Scientist: How does a small protein grip helices whose greasy side chains lie among charged and polar ones? That is the problem at this site on the ECF RNA polymerase sigma factor SigE from Rubripirellula amarantea.

The target sequence is MPMNTIASLNADQFAALGNRGYSLAFQILKHRDDAADAVQDALRQFIEHQNQFQSANGSMQAYFLKIVRNRCLDLKRKRRPSCVGDHFDPGGSMGDDPSFQAAENEQQRLVRDCLDSLADDSREIIYLRDFHGLSYDEISEVLGIAKGTVMSRLHRARLQLRERFLSPLTKSESC

The starting minibinder, 64 residues long, is MSLAELYKKIKSAASSSSSSSGRQELIFLAYVFITILEVADDDDDEDDEKKILKQAEWFINRLN

The two are predicted to dock like this:
Amino acid sequence: MPMNTIASLNADQFAALGNRGYSLAFQILKHRDDAADAVQDALRQFIEHQNQFQSANGSMQAYFLKIVRNRCLDLKRKRRPSCVGDHFDPGGSMGDDPSFQAAENEQQRLVRDCLDSLADDSREIIYLRDFHGLSYDEISEVLGIAKGTVMSRLHRARLQLRERFLSPLTKSESC
Amino acid sequence: MSLAELYKKIKSAASSSSSSSGRQELIFLAYVFITILEVADDDDDEDDEKKILKQAEWFINRLN
């Protein structure tokens, strides 16, 4: 007779959740150590409440990312953002945190530069939707805003990104 | 490749699920280029639309 365990995350699911949290935290904090600290705290809190959430009560990913985001905002309130010298040395890409410096980085770098040029709110909602794959309802939960606001803000953020990509600098390097 | 075909290829690539950061980045960039193509106004240049589509196709082909 197999012992039915409480539905818990397997190792792959846990790693994916941690990686997503780190990507979000780094986007908000733009500082590796602070992002790691925020994710560590969020994972501890998430594990403490995991049994309550394992009954499939909605989005586990949105719940976790909300914890990560809240922790990041707390850290920003306690510390100034790290702005010494140049911008963040970690390249500024949220998806590259495992430090992929692969051969095809030039086109990726151009788009990351466009993303970095956006206002923080615009960049965040694009990442939540297009990088993290959250539904509009999940983004509404993470950000604490109405679903209609999610849709309109995302639309405007995408228009801004389109304009940045089509600028003369970006245009002269493609094609 | 049509817009619908691009979305299908991205969905397929995402479902094959790899924890690789490089693959996740390519999926993200491909999706981003498709989404900014869709917000285009009717007055936008067709050359600009073609440039964005070409870039999206480039990222998607890297996923194969």

Colleague: It has to cover nonpolar surface while leaving polar groups with partners or water. All structures and binding effects here come from computation, with nothing measured. Each variant is built on and compared with the reference, the best design so far.

Scientist: Do S to K at position 21, G to A at 22, V to A at 39 and F to L at 59 make a better or worse binder?

Colleague: A worse one, by prediction, so the start remains the reference. In binder helix 2, V39 rests against target H155, R158 and L159, whereas alanine reaches only R158. K21 gains target M94, while A22 and L59 only graze the target. Lost packing at 39 may be responsible, but no substitution is isolated.

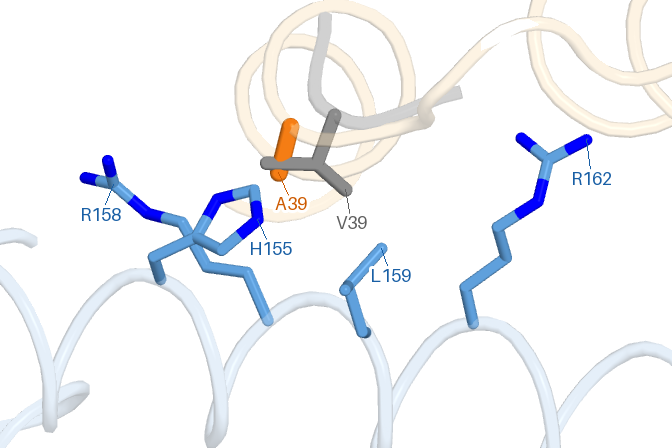
V to A at position 39 beside target H155, R158, L159 and R162, with the old side chain gray, the new orange and target residues blue. These views use one predicted model apiece and draw its polar contacts as dashes; a bond that most other predictions lack is treated as absent in the text.

Scientist: What do Q to Y at position 55 and W to S at 58 do to binding?

Colleague: They enhance predicted binding, and both enter the reference. In helix 3, Q55 hydrogen-bonds to target Q107 and touches F165; tyrosine lies against both and adds L110 and V111. S58 trades tryptophan's packing on target E104 and Q107 for a hydrogen bond to Q107, and binder R62 gains hydrogen bonds to target Q108 and the E104 backbone. Plausibly the ring covers nonpolar surface while serine takes over the polar role.

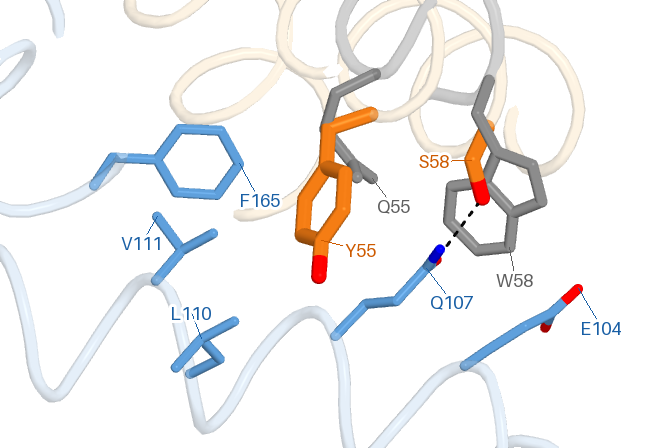
Q to Y at position 55 and W to S at 58, with target E104, Q107, L110, V111 and F165.

Scientist: Should S to A at position 21 keep, gain or lose binding?

Colleague: It is expected to keep it, and the reference stands. This helix 2 serine has no stable target contact, and alanine merely brushes target M94.

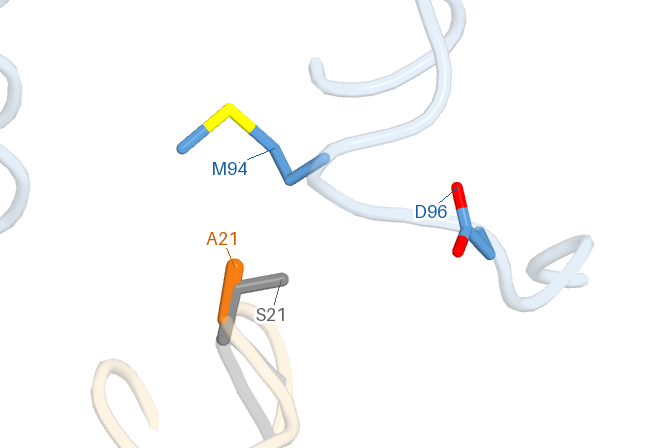
S to A at position 21, with target M94 and D96.

Scientist: Would L to Y at position 26 and I to L at 52 tighten or loosen the grip?

Colleague: Loosen it greatly, the predictions say. Y26, in helix 2, keeps its contact with target Q108 and adds a hydrogen bond. In helix 3, I52 meets target R162, F165 and L166, but leucine misses R162. Binder V32, T35 and Y55 also lose contacts, suggesting that one or both new shapes disturb the wider fit.

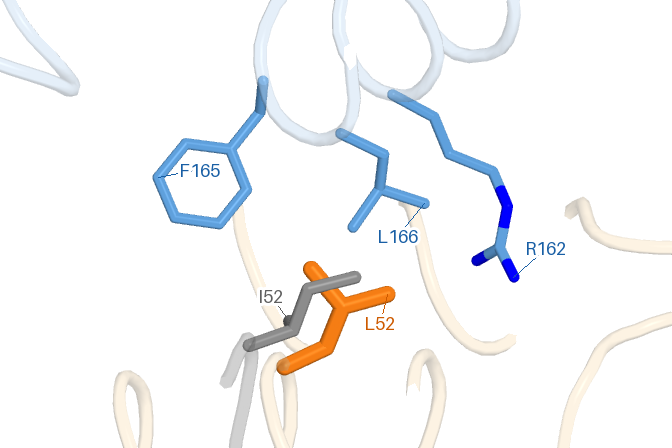
I to L at position 52, with target R162, F165 and L166.

Scientist: Is the binder better or worse with F to Y at position 33 and L to M at 37?

Colleague: Far worse, as modelled. Both sit in helix 2. Either ring at 33 contacts target V111 and F165, and either residue at 37 skims target R162, so these contacts don't explain it. Elsewhere, binder I36 loses target R158 and binder K51 loses target F165. Tyrosine's hydroxyl may be costly in nonpolar surroundings.

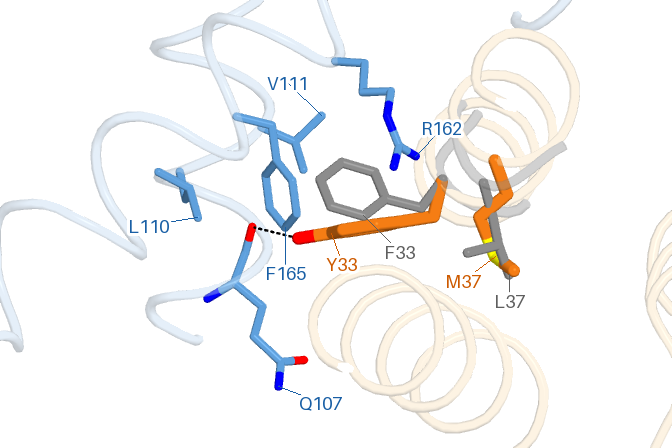
F to Y at position 33 and L to M at 37, with target V111, R162 and F165.

Scientist: Explain the effect of L to A at position 29, F to W at 33, I to T at 36 and R to E at 62.

Colleague: They severely impair predicted binding, leaving no reliable bound arrangement. In the reference, L29 touches target Q108, F33 covers target V111 and F165, and I36 lies against target R158, L161 and R162. R62 forms a salt bridge with target E104, which glutamate could repel. Any of these changes might contribute.

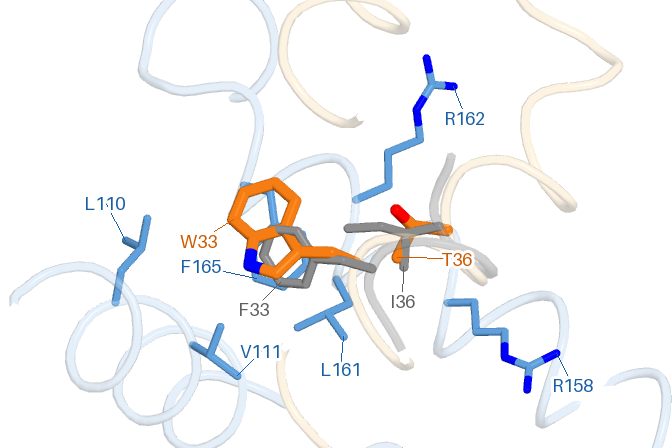
I to T at position 36 and F to W at 33, with target V111, R158, L161, R162 and F165.

Scientist: With F to L at position 28 and A to F at 40, is binding kept, gained or lost?

Colleague: A large loss is expected, and the variant cannot be placed with confidence. F28, in helix 2, nestles among target L115, I126, Y127, D130 and F131, while loop residue A40 just grazes target R162. Leucine may underfill that pocket, or the new ring may crowd the loop.

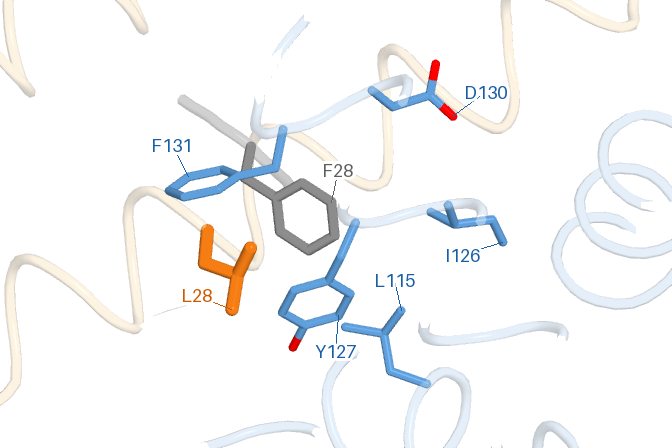
F to L at position 28, with target L115, I126, Y127, D130 and F131.

Scientist: Would I to L at position 36 and Y to F at 55 tighten or loosen the grip?

Colleague: Neither, by prediction, so the reference stays. L36 preserves the packing on target R158, L161 and R162, and F55 that on target Q107, L110, V111 and F165. Binder E49 gains a salt bridge to target R162. The hydroxyl at 55 appears dispensable.

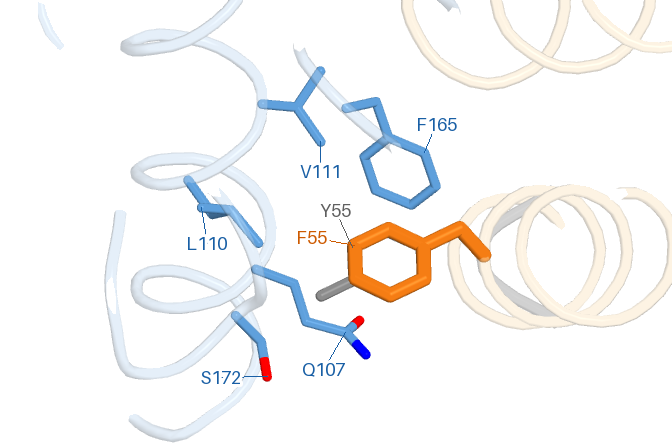
Y to F at position 55, with target Q107, L110, V111 and F165.

Scientist: Do F to H at position 28 and R to Q at 62 make a better or worse binder?

Colleague: A far worse one, as computed. H28 touches target F131 and hydrogen-bonds to its backbone but loses the rest of the pocket. Q62, in helix 3, still touches target E104, without arginine's salt bridge or hydrogen bonds. Both losses could matter.

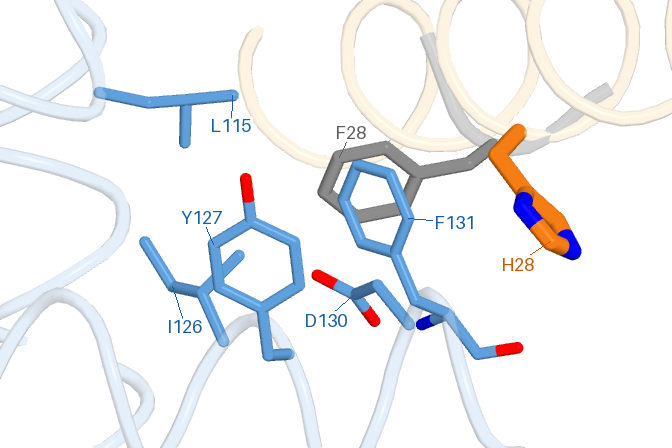
F to H at position 28, with target L115, I126, Y127, D130 and F131.

Scientist: What does S to G at position 20 do?

Colleague: It leaves predicted binding about the same and is not carried forward. Neither residue at this loop position makes lasting contact with the target.

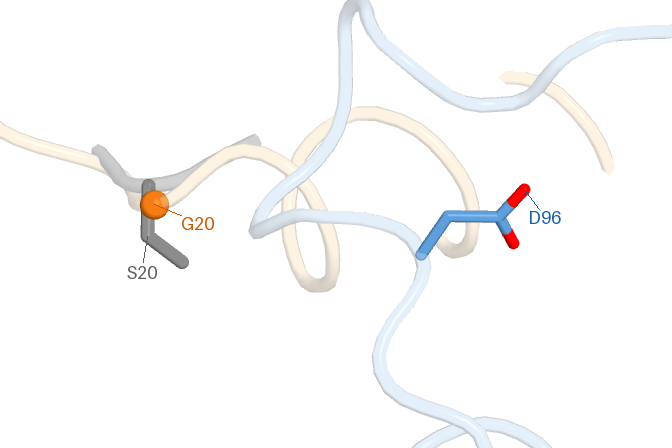
S to G at position 20, with target D96.

Scientist: Should F to V at position 28 keep, gain or lose binding?

Colleague: It is expected to lose a great deal. Of the pocket residues, valine reaches only target F131. This substitution comes alone, making it the clearest evidence for F28: a short, branched side chain apparently cannot replace the ring, despite being hydrophobic.

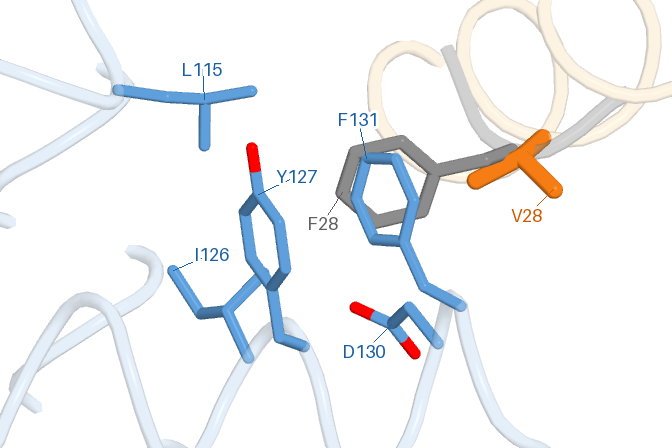
F to V at position 28, with target L115, I126, Y127, D130 and F131.

Scientist: How does the grip respond to F to M at position 28, L to D at 37, Y to W at 55 and R to N at 62?

Colleague: The modelled grip loosens sharply, with no dependable structure to show new contacts. The variant removes the pocket ring and the charge that pairs with target E104, enlarges the ring beside target V111, and puts an acid in helix 2. Their effects cannot be separated.

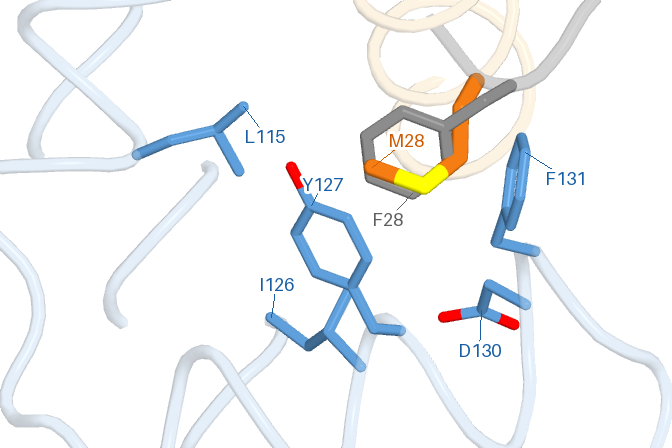
F to M at position 28, with target L115, I126, Y127, D130 and F131.

Scientist: Is the binder better or worse with S to A at position 15, G to E at 22, D to L at 44 and D to R at 47?

Colleague: Better, by prediction, and all four join the reference. In the loop, D44 has no steady contact in the preceding reference, whereas leucine leans on target R162. Binder D42 gains a salt bridge to that arginine, and binder V39 a backbone hydrogen bond to target H155. A15 in helix 1 and R47 in helix 3 make no stable contact, and E22 only brushes target F100 and A103. Covering arginine's hydrocarbon stem may help, though the credit belongs to the group.

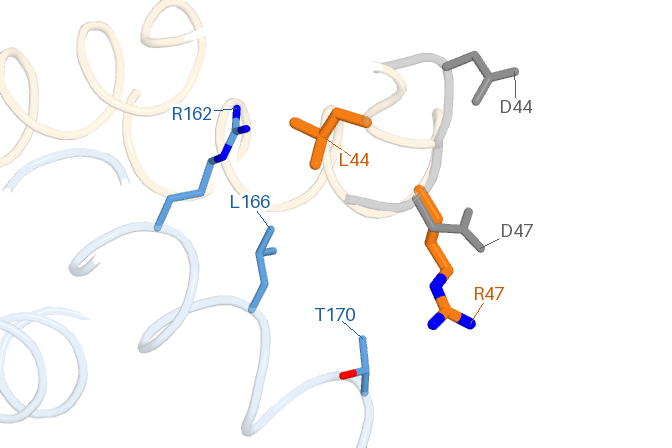
D to L at position 44 and D to R at 47, with target R162, L166 and T170 and the old binder overlaid on the new pose.

Scientist: Explain what D to P at position 41 does.

Colleague: It enhances computed binding and enters the reference. Neither residue at this loop position steadily touches the target. Neighbouring A40 gains a backbone hydrogen bond to target R162, while the D42 salt bridge, the V39 hydrogen bond and V32's contact with target D130 disappear. Proline restricts the backbone, so it may favor a useful loop shape.

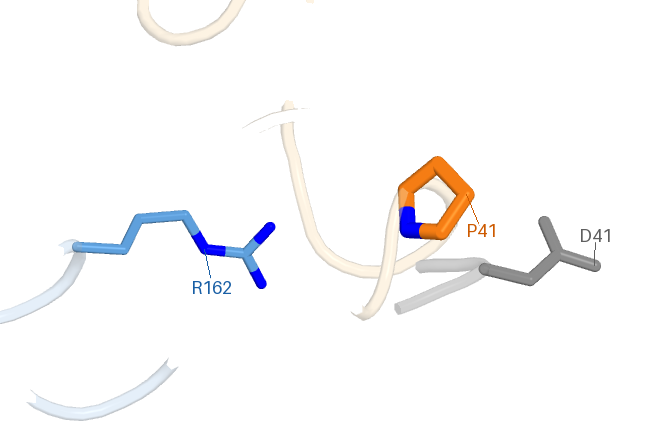
D to P at position 41, with target R162.

Scientist: With F to R at position 28 and F to Y at 33, is binding kept, gained or lost?

Colleague: A heavy loss is predicted, and no trustworthy pose emerges. Arginine would bring charge to the largely nonpolar pocket around target L115 and I126, and tyrosine a hydroxyl toward target V111 and F165. Either could be costly to bury.

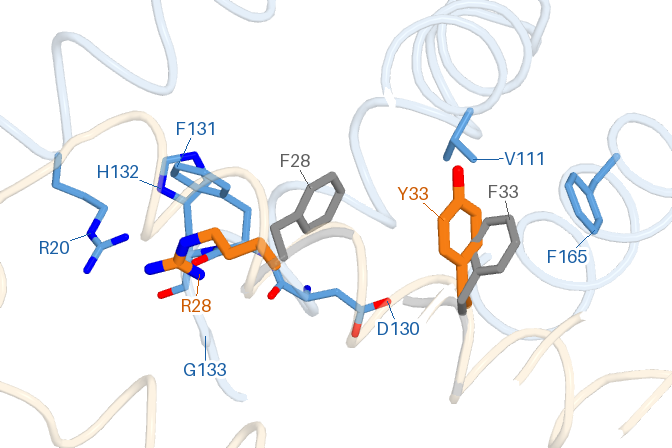
F to R at position 28 and F to Y at 33, overlaid on the earlier design's pose, with target V111, D130, F131 and F165.

Scientist: Would I to F at position 36 and A to G at 56 tighten or loosen the grip?

Colleague: Loosen it markedly, as modelled. F36, in helix 2, reaches target F165 but loses R158 and the backbone hydrogen bond to R162, while binder I52 loses target R162 and F165. Position 56 has no steady contact either way. The ring may crowd I52, or glycine may destabilize helix 3.

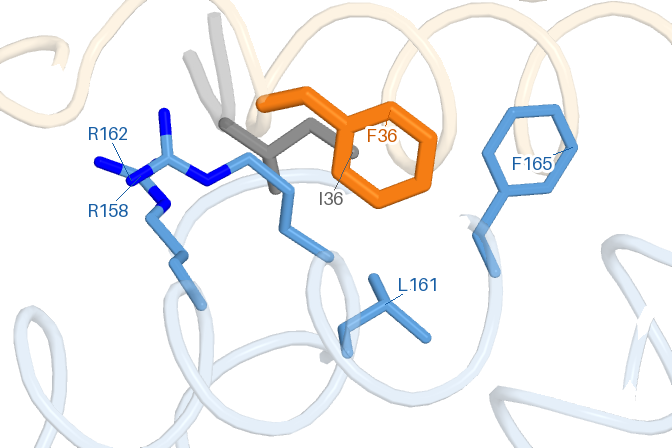
I to F at position 36, with target R158, L161, R162 and F165.

Scientist: Which design comes out best overall?

Colleague: The one carrying A15, E22, P41, L44, R47, Y55 and S58. It is predicted to bind far better than the start, with a confidently modelled interface.

Its sequence is MSLAELYKKIKSAAASSSSSSERQELIFLAYVFITILEVAPDDLDERDEKKILKYAESFINRLN

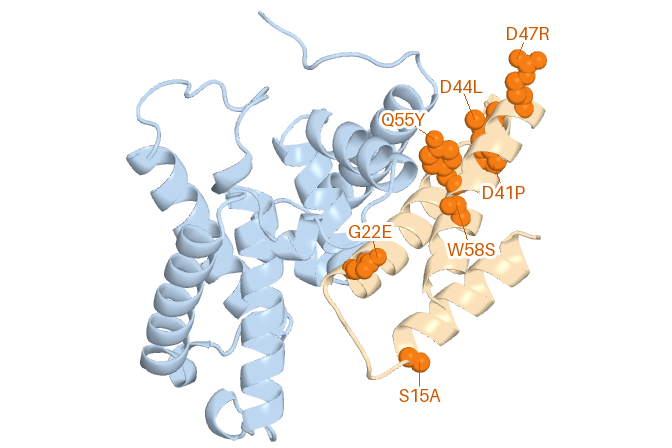
The final complex, with the target pale blue, the binder pale orange and side chains that differ from the start as orange spheres.

Scientist: So what does this target want from a binder?

Colleague: The predictions favor phenylalanine at 28, filling the pocket lined by target L115, I126, Y127 and F131. They favor F33 and tyrosine or phenylalanine at 55 against target V111 and F165, with aliphatic side chains along the target's H155 to L166 stretch: isoleucine or leucine at 36, V39 and I52. Around that core, they favor polar partners, with E25 meeting target R112, S58 meeting target Q107 and R62 meeting target N105 and Q108, plus a loop with P41 and L44 near target R162.

They argue most clearly against shrinking F28. With less certainty, since the substitutions come in groups, they also disfavor polarity at 28 or 33, a ring at 36, trimming V39 and replacing R62.